# Designing a nanobody against the Pam3 baseplate plug protein gp18

The target was the gp18 plug domain-containing protein from the baseplate of cyanophage Pam3, and the sequence used may represent a single domain.

Target sequence: MIYITVPDENDSLSQITINETDYNIRFTYNECYDYWSFGLYNSDEEPVVAMTRIVPNFPLFHFYSGGSLPDGVFGCISDTEKVGREAFNEGTAEFVFIPSDEMDE

The binder was a nanobody (VHH) of 118 residues, with three variable loops, CDR1 to CDR3.

Starting sequence: QVQLVESGGGLVQAGGSLRLSCAASGSISSDATLGWYRQAPGKQRDFLAVIYGNGVKLYADSVKGRFTISRDNAKNTAYLQMNSLKVEDTAVYYCAAMVDHQRGLIYWGQGTQVTVSS

The predicted pose of the binder on its target:
């Protein structure tokens, strides 16, 4: 399991490495509706995961391994049902990637 | 509109097994992610397992090796096989379906009670 830092910004782009492949991950916070979203870009800055709302305690995506997509799932571990603007800063929520080799079948 | 109905809950002795079913009414894409959660009185709803459209499964550490999620897309049904049940598994078990990952749209069932006696 890989813990991913969510920067303290309403719109950020950071570099992460998954399965020895570099990606850029974008986090956005929507002030009007109080939710976070993430998106993933490959090293050529092409989108590989469209912006997706982060919901607590529901693993968000799995794509088949192949081409430019990372092999695993992204998710948000949260102590609460609401992932507010400060949740990642306060540590009540954590954004994670779970590689497929750490999952069953 | 999708509705989820859980069944198969009940009273079971510790060490026993139960199989929960979650039937979806309405049209659910084979790409929808199906999951099982539980909530004990006074606690937050806990993640147990999900199964993705491609058949990949993810389990919480607390149930890994004891619980098995499966799906039957022809019947729009998800299953949770629960083995080696413990008293701490006592909770209301909920089925969930995520049908719009970008919007975070999740449908929840009303829950089925599982009670594990020592």
């Amino acid at each position: 399991m890989i813990y991913i830092t969510v920067p303290d910004e309403n719109d950020s782009l950071s570099q992460i490495t998954i399965n020895e492949t570099d990606y850029n991950i974008r986090f956005t916070y929507n002030e009007c509706y109080d939710y976070w979203s993430f998106g993933l870009y490959n090293s050529d800055e092409e989108p590989v995961v469209a912006m997706t709302r982060i919901v607590p305690n529901f693993p968000l995506f799995h794509f088949y391994s192949g081409g430019s997509l990372p092999d695993g799932v992204f998710g948000c571990i949260s102590d609460t049902e609401k992932v507010g603007r400060e949740a990642f800063n306060e540590g009540t929520a954590e954004f994670v990637f779970i590689p497929s080799d750490e999952m069953d079948e | 509109q999708v509705q989820l109905v859980e069944s198969g809950g009940g009273l079971v002795q510790a060490g026993g097994s139960l199989r929960l079913s979650c039937a979806a009414s309405g049209s659910i894409s084979s790409d929808a992610t199906l999951g099982w959660y539980r909530q004990a009185p006074g606690k937050q709803r806990d993640f147990l397992a999900v199964i993705y459209g491609n058949g990949v499964k993810l389990y919480a550490d607390s149930v890994k090796g004891r619980f098995t999620i499966s799906r039957d897309n022809a019947k729009n049904t998800a299953y949770l096989q629960m083995n080696s049940l413990k008293v701490e598994d006592t909770a209301v078990y909920y089925c969930a379906a995520m049908v719009d990952h970008q919007r975070g749209l999740i449908y929840w069932g009303q829950g089925t009670q599982v009670t594990v006696s020592s």

The site consisted mostly of target loops, around Ala50 to Phe63, Asp79 to Glu81 and the C-terminal tail, with a few strand and helix residues. Numbering runs sequentially along each chain and follows no antibody scheme.

Every structure and outcome here was computed, and none was checked by experiment. Each variant was compared with the reference, meaning the best design up to that point. The first reference was the starting nanobody, whose position on the target could not be reliably modelled.

## 1. Tyr52Asp and Tyr59Trp

This pair of CDR2 mutations was disfavored by the calculation. Neither the variant nor the starting design had a reliable placement, so contacts could not explain the difference. The starting design remained the reference.

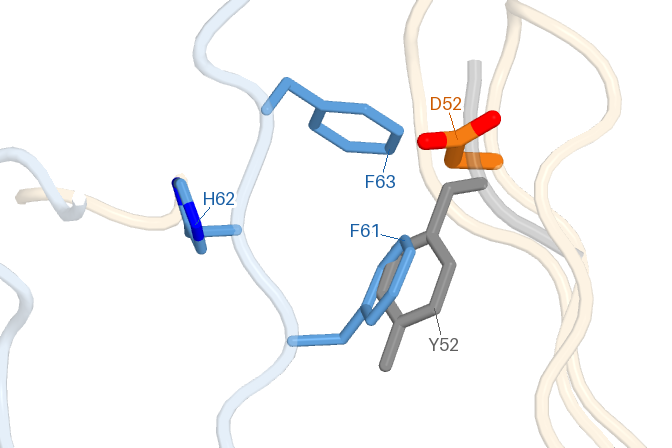
Tyr52Asp near target Phe61, His62 and Phe63, with the old binder overlaid on the new pose, the old side chain gray, the new one orange and target residues blue. Throughout, dashed lines are the polar contacts of just the one model drawn; the text goes by what most predictions agree on, which may be fewer bonds.

## 2. Tyr52Asn and Val56Lys

The calculation favored these CDR2 mutations, and the variant became the reference. A credible complex emerged, in which Asn52 rested against target Phe61. Lys56 formed a salt bridge with target Asp71, donated a hydrogen bond to Ser100 and lay along Met103. Lysine offers a long nonpolar stem and a charged tip, which plausibly suited this mixed surface, although the two mutations' contributions could not be separated.

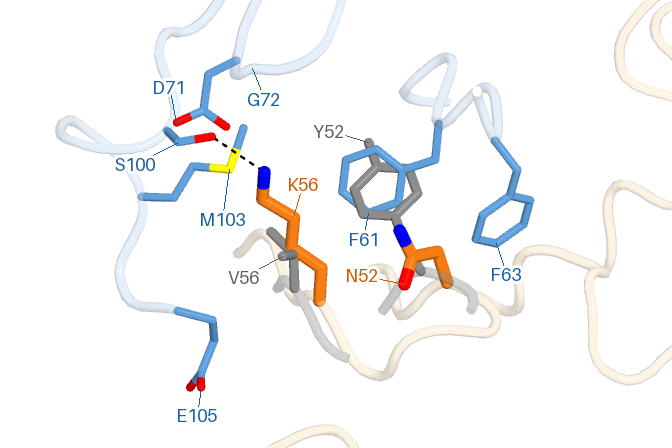
Val56Lys and Tyr52Asn with target Phe61, Asp71, Ser100 and Met103.

## 3. Arg103Glu

Reversing this CDR3 charge was neither favored nor disfavored. Arg103 had only grazed target Arg53, whereas glutamate formed a salt bridge with it, and binder Leu58 gained contact with target Met103. An exposed ion pair may barely repay the cost of shedding water. The mutation was not retained.

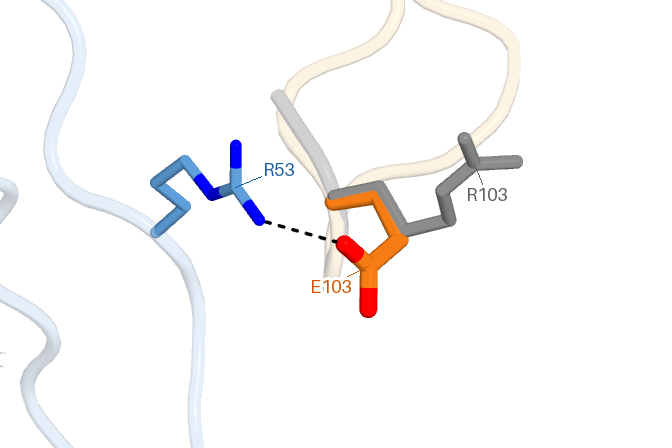
Arg103Glu beside target Arg53.

## 4. Ala96Phe and Gly104Ala

Together, these CDR3 mutations were strongly disfavored and were dropped. Ala96 had made slight contact with target Phe58, and Gly104 with Arg53 and Val55. With both enlarged, the nanobody could no longer be placed reliably. Crowding or a distorted loop was a possible cause, at either position.

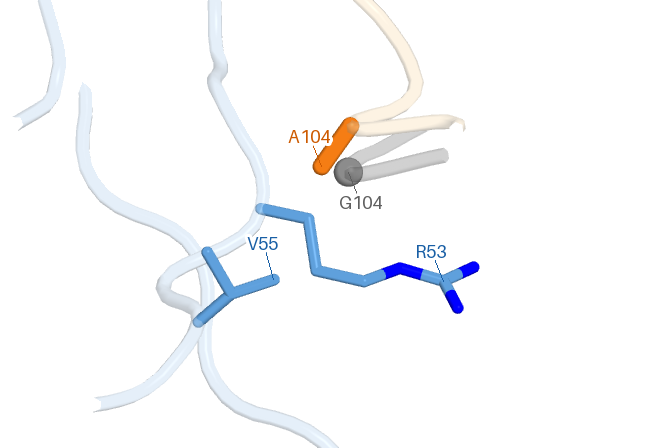
Gly104Ala near target Arg53 and Val55, with the variant superimposed on the earlier pose.

## 5. Asp31Trp

The calculation was indifferent to this CDR1 mutation, and the reference stood. Aspartate had sat against target Phe63, while tryptophan only brushed Phe63 and Tyr64. A large aromatic ring apparently added little without a snug fit.

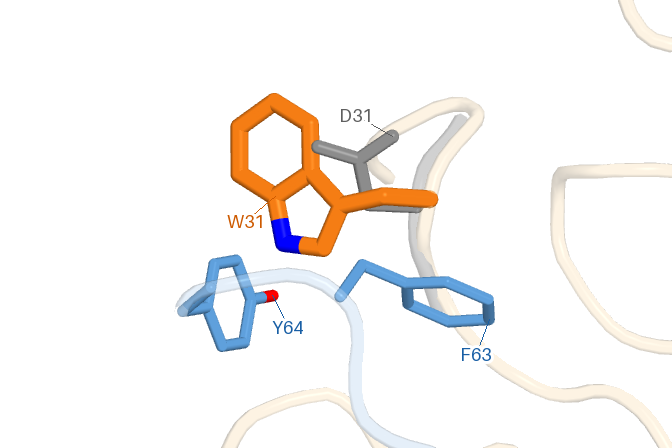
Asp31Trp with target Phe63 and Tyr64.

## 6. Asn52Gly and Gln102Asn

This CDR2 and CDR3 combination was disfavored and set aside. Gly52 kept only a trace of the contact with target Phe61, while Asn102 preserved the main-chain hydrogen bond to Arg53. Binder Met98 gained target Leu60, but binder Val50 lost Phe58 and framework Lys64 lost Asp104. Removing the side chain at 52 may have loosened the fit, though that change was not tested alone.

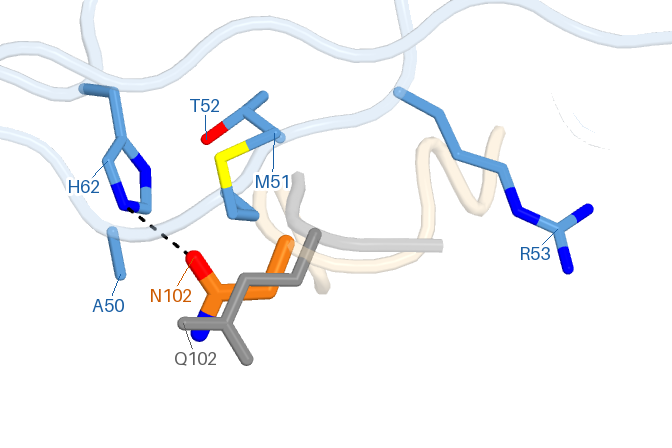
Gln102Asn with the target segment Ala50 to Arg53 and His62.

## 7. Asp31Gly and Met98Leu

The calculation disfavored this pairing of CDR1 and CDR3 mutations, so neither was kept. Gly31 gave up target Phe63 and scarcely reached Tyr64, whereas Leu98 met Phe58 as methionine had. Binder Leu58 picked up target Met103, but Lys64 lost target Asp104 and Gln102 lost its main-chain bond to Arg53. These scattered losses suggested a small shift across the interface.

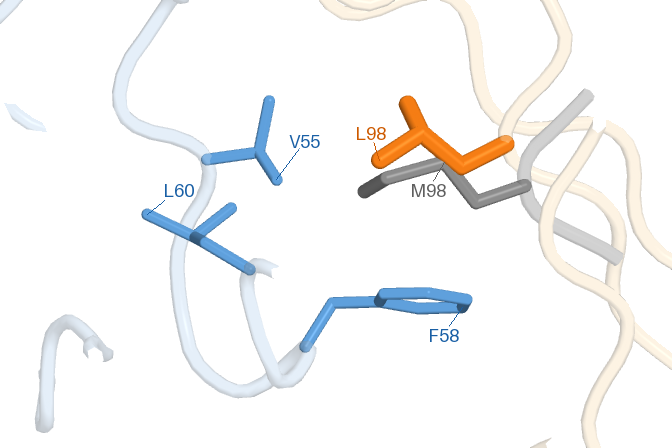
Met98Leu among target Val55, Phe58 and Leu60.

## 8. Val50Arg

Arginine at this CDR2 position was heavily disfavored, and valine stayed. Val50 had nestled against target Phe58, Pro59 and Phe61, but the variant had no dependable binding mode. A long, charged side chain was probably hard to accommodate among those nonpolar rings.

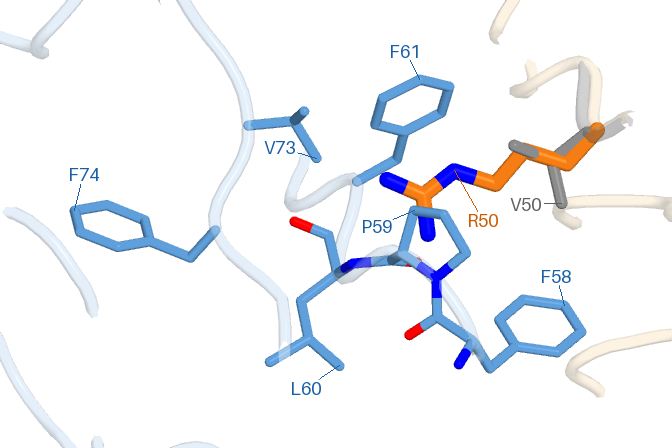
Val50Arg near target Phe58, Pro59 and Phe61, with the variant superimposed on the earlier pose.

## 9. Arg103Lys

This CDR3 substitution came out about even and was not adopted. Like arginine, lysine only skimmed target Arg53, and contact with target Glu105 passed from binder Lys57 to Lys56. Taken with the glutamate variant, this suggested that the sign of the charge at binder position 103 mattered little.

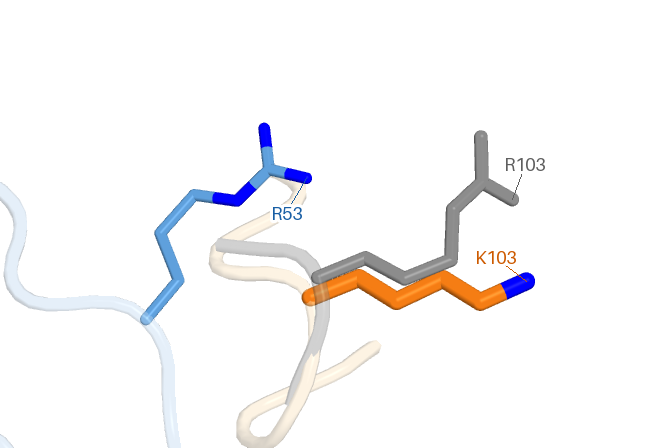
Arg103Lys beside target Arg53.

## 10. Asn52Leu and Gly104Tyr

These mutations, in CDR2 and CDR3, were disfavored by a wide margin and discarded. Asn52 had contacted target Phe61 and Gly104 had lain close to Arg53 and Val55, but the variant's placement was uncertain. Both variants replacing Gly104 had now lost their pose, although a second mutation clouded each case.

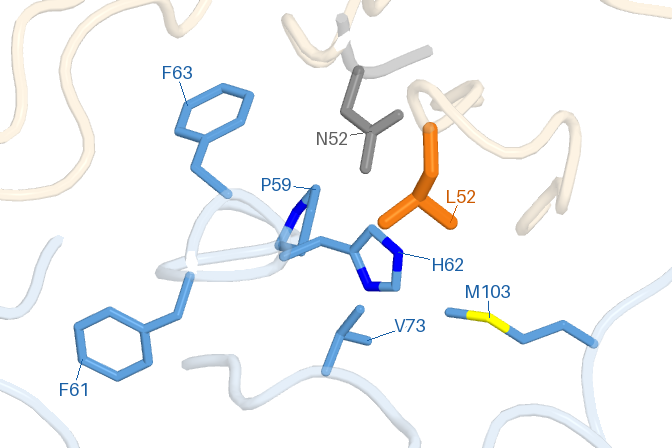
Asn52Leu with target Pro59, Phe61, Val73 and Met103.

## 11. Thr33Asn and Tyr59Asn

The calculation strongly disfavored this double mutation, leaving the reference unchanged. Thr33 in CDR1 had leaned on target Phe58, and Tyr59 in CDR2 on Asp104. With asparagine at both, no trustworthy complex was obtained. Losing threonine's methyl group, tyrosine's broad ring or both could have been responsible.

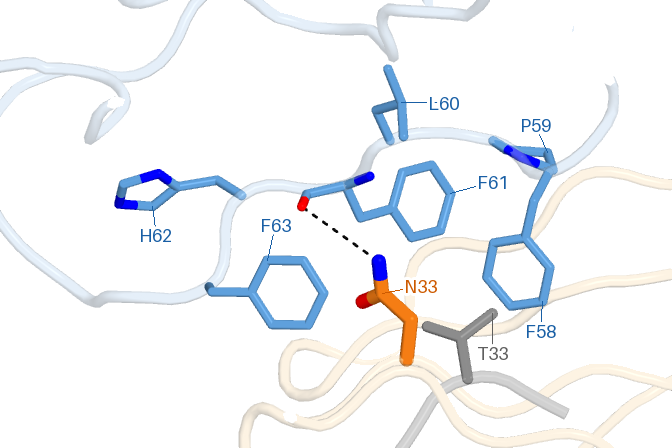
Thr33Asn beside the target loop from Phe58 to Phe63.

## 12. His101Met

This single CDR3 mutation was favored, making the variant the new reference. Histidine had only glanced off target Thr52, Arg53 and Phe61. Methionine settled against Thr52, Leu60, Phe61 and His62, and its main chain bonded to that of Arg53, replacing the bond from Gln102. Elsewhere, binder Leu58 gained target Met103 and Lys57 lost Glu105. The flexible, nonpolar side chain probably filled this space better than a rigid, polar ring.

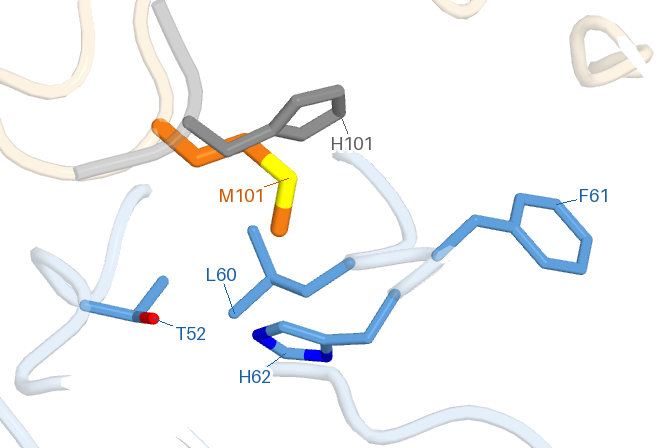
His101Met among target Thr52, Leu60, Phe61 and His62.

## 13. Val50Ile and Arg103Val

This CDR2 and CDR3 pair was sharply disfavored and was not carried forward. Ile50 retained target Pro59 and Phe61 but lost Phe58. Val103 kept the backbone hydrogen bond to target Arg53 that Arg103 made in the current reference. Such modest contact changes did not explain so large a penalty, and either mutation could have caused it.

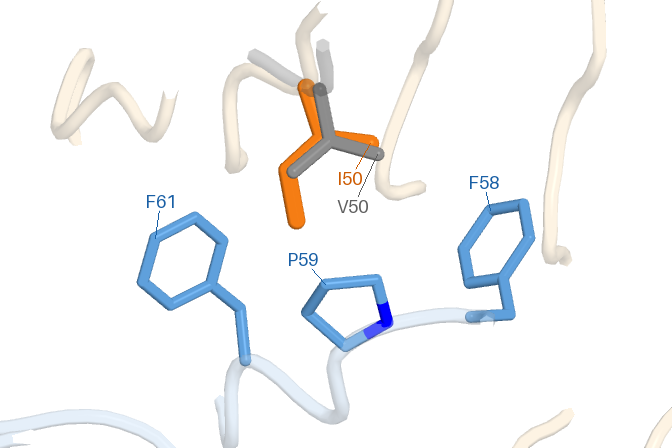
Val50Ile with target Phe58, Pro59 and Phe61.

## 14. Gly104Asp

Aspartate at this CDR3 position was strongly disfavored by the calculation, so glycine remained. The light contacts with target Arg53 and Val55 gave way to an unreliable pose, despite the complementary charge nearby. This variant isolated position 104. In line with the alanine and tyrosine variants, it suggested either little room for a side chain or a loop shape requiring glycine.

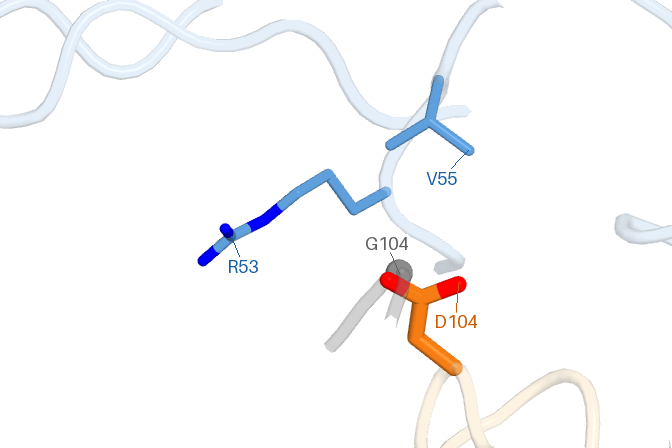
Gly104Asp near target Arg53 and Val55.

## 15. Asn52Phe and Gln102Tyr

The calculation strongly favored these two aromatic substitutions, and the variant became the reference. In CDR2, Asn52 had been contacting target Phe61 and Phe63, while Phe52 reached across Pro59, Phe61, Val73 and Met103. In CDR3, Tyr102 lay firmly against target Ala50 and Thr52, which glutamine had merely brushed.

Binder Asn54 gained target Phe61 and Lys57 regained Glu105, while Val50 lost Phe58 and Phe61, and Lys56 lost its salt bridge to Asp71. Broader nonpolar burial probably outweighed those losses, but neither ring could be credited alone.

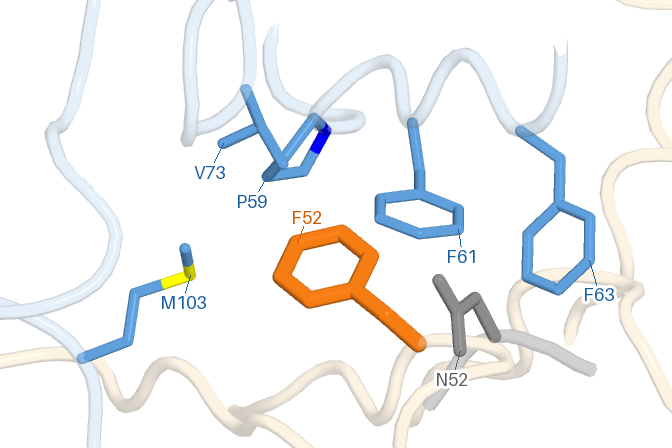
Asn52Phe with target Pro59, Phe61, Phe63, Val73 and Met103.

## 16. Asn54Phe and Leu58Val

This CDR2 pair was heavily disfavored, and the reference held. Asn54 had abutted target Phe61, and Leu58 had spanned Pro59, Ile98 and Met103. The variant could not be positioned with confidence. Phenylalanine may have crowded the loop, or the shorter valine may have left a gap.

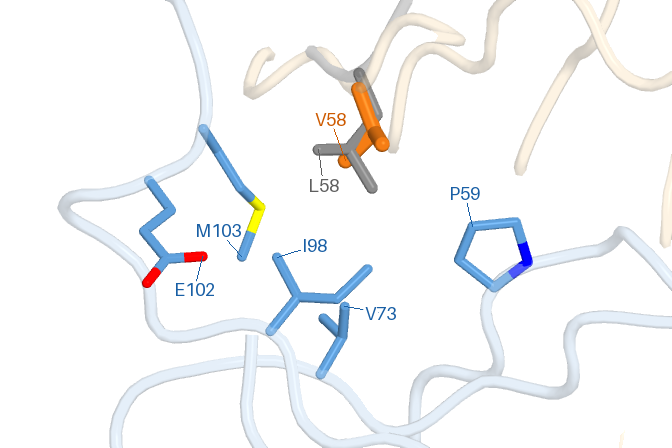
Leu58Val with target Pro59, Ile98 and Met103.

## The final design and what the target asks of a binder

The best design was variant 15, which differed from the start by Tyr52Phe, Val56Lys, His101Met and Gln102Tyr. It was strongly favored over the starting nanobody and had a confidently predicted interface.

Final sequence: QVQLVESGGGLVQAGGSLRLSCAASGSISSDATLGWYRQAPGKQRDFLAVIFGNGKKLYADSVKGRFTISRDNAKNTAYLQMNSLKVEDTAVYYCAAMVDMYRGLIYWGQGTQVTVSS

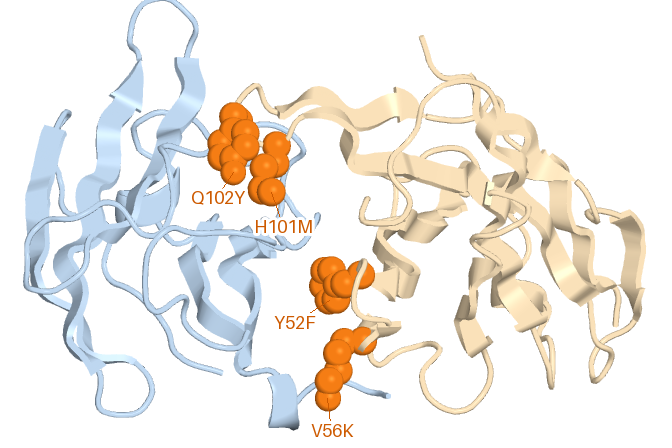
The whole final complex, with the target pale blue, the binder pale orange and the side chains that differ from the start as orange spheres.

The predictions favored nonpolar cover for target Phe58, Pro59 and Phe61. Binder Thr33, Tyr37, Met98 and Ile106 surrounded Phe58, while Phe47, Val50, Phe52 and Leu58 covered Pro59. Phe52 and Leu58 also extended to the hydrophobic surface around target Met103. In CDR3, the preference was for flexible, nonpolar Met101 against target Thr52, Phe61 and His62, with aromatic Tyr102 over Ala50 and Thr52. His101Met was the only gain traced to a single mutation.

Polar contacts bordered this core. Binder Lys56 and Lys64 paired with target Glu105 and Asp104, suggesting that positive side chains suit the acidic tail. Hydrogen bonds involving backbone atoms tied binder Met101 and Arg103 to target Arg53, Tyr37 to Asn57, and Lys57 to Asp104.

The predictions argued for keeping glycine at binder position 104 and a small nonpolar residue, preferably valine, at 50, and against putting aspartate or arginine in their respective places. Evidence from double mutants also counseled caution in altering Thr33, Asn54, Leu58, Tyr59 or Ala96. Extra bulk at position 31 and charge reversal at 103 brought no predicted benefit.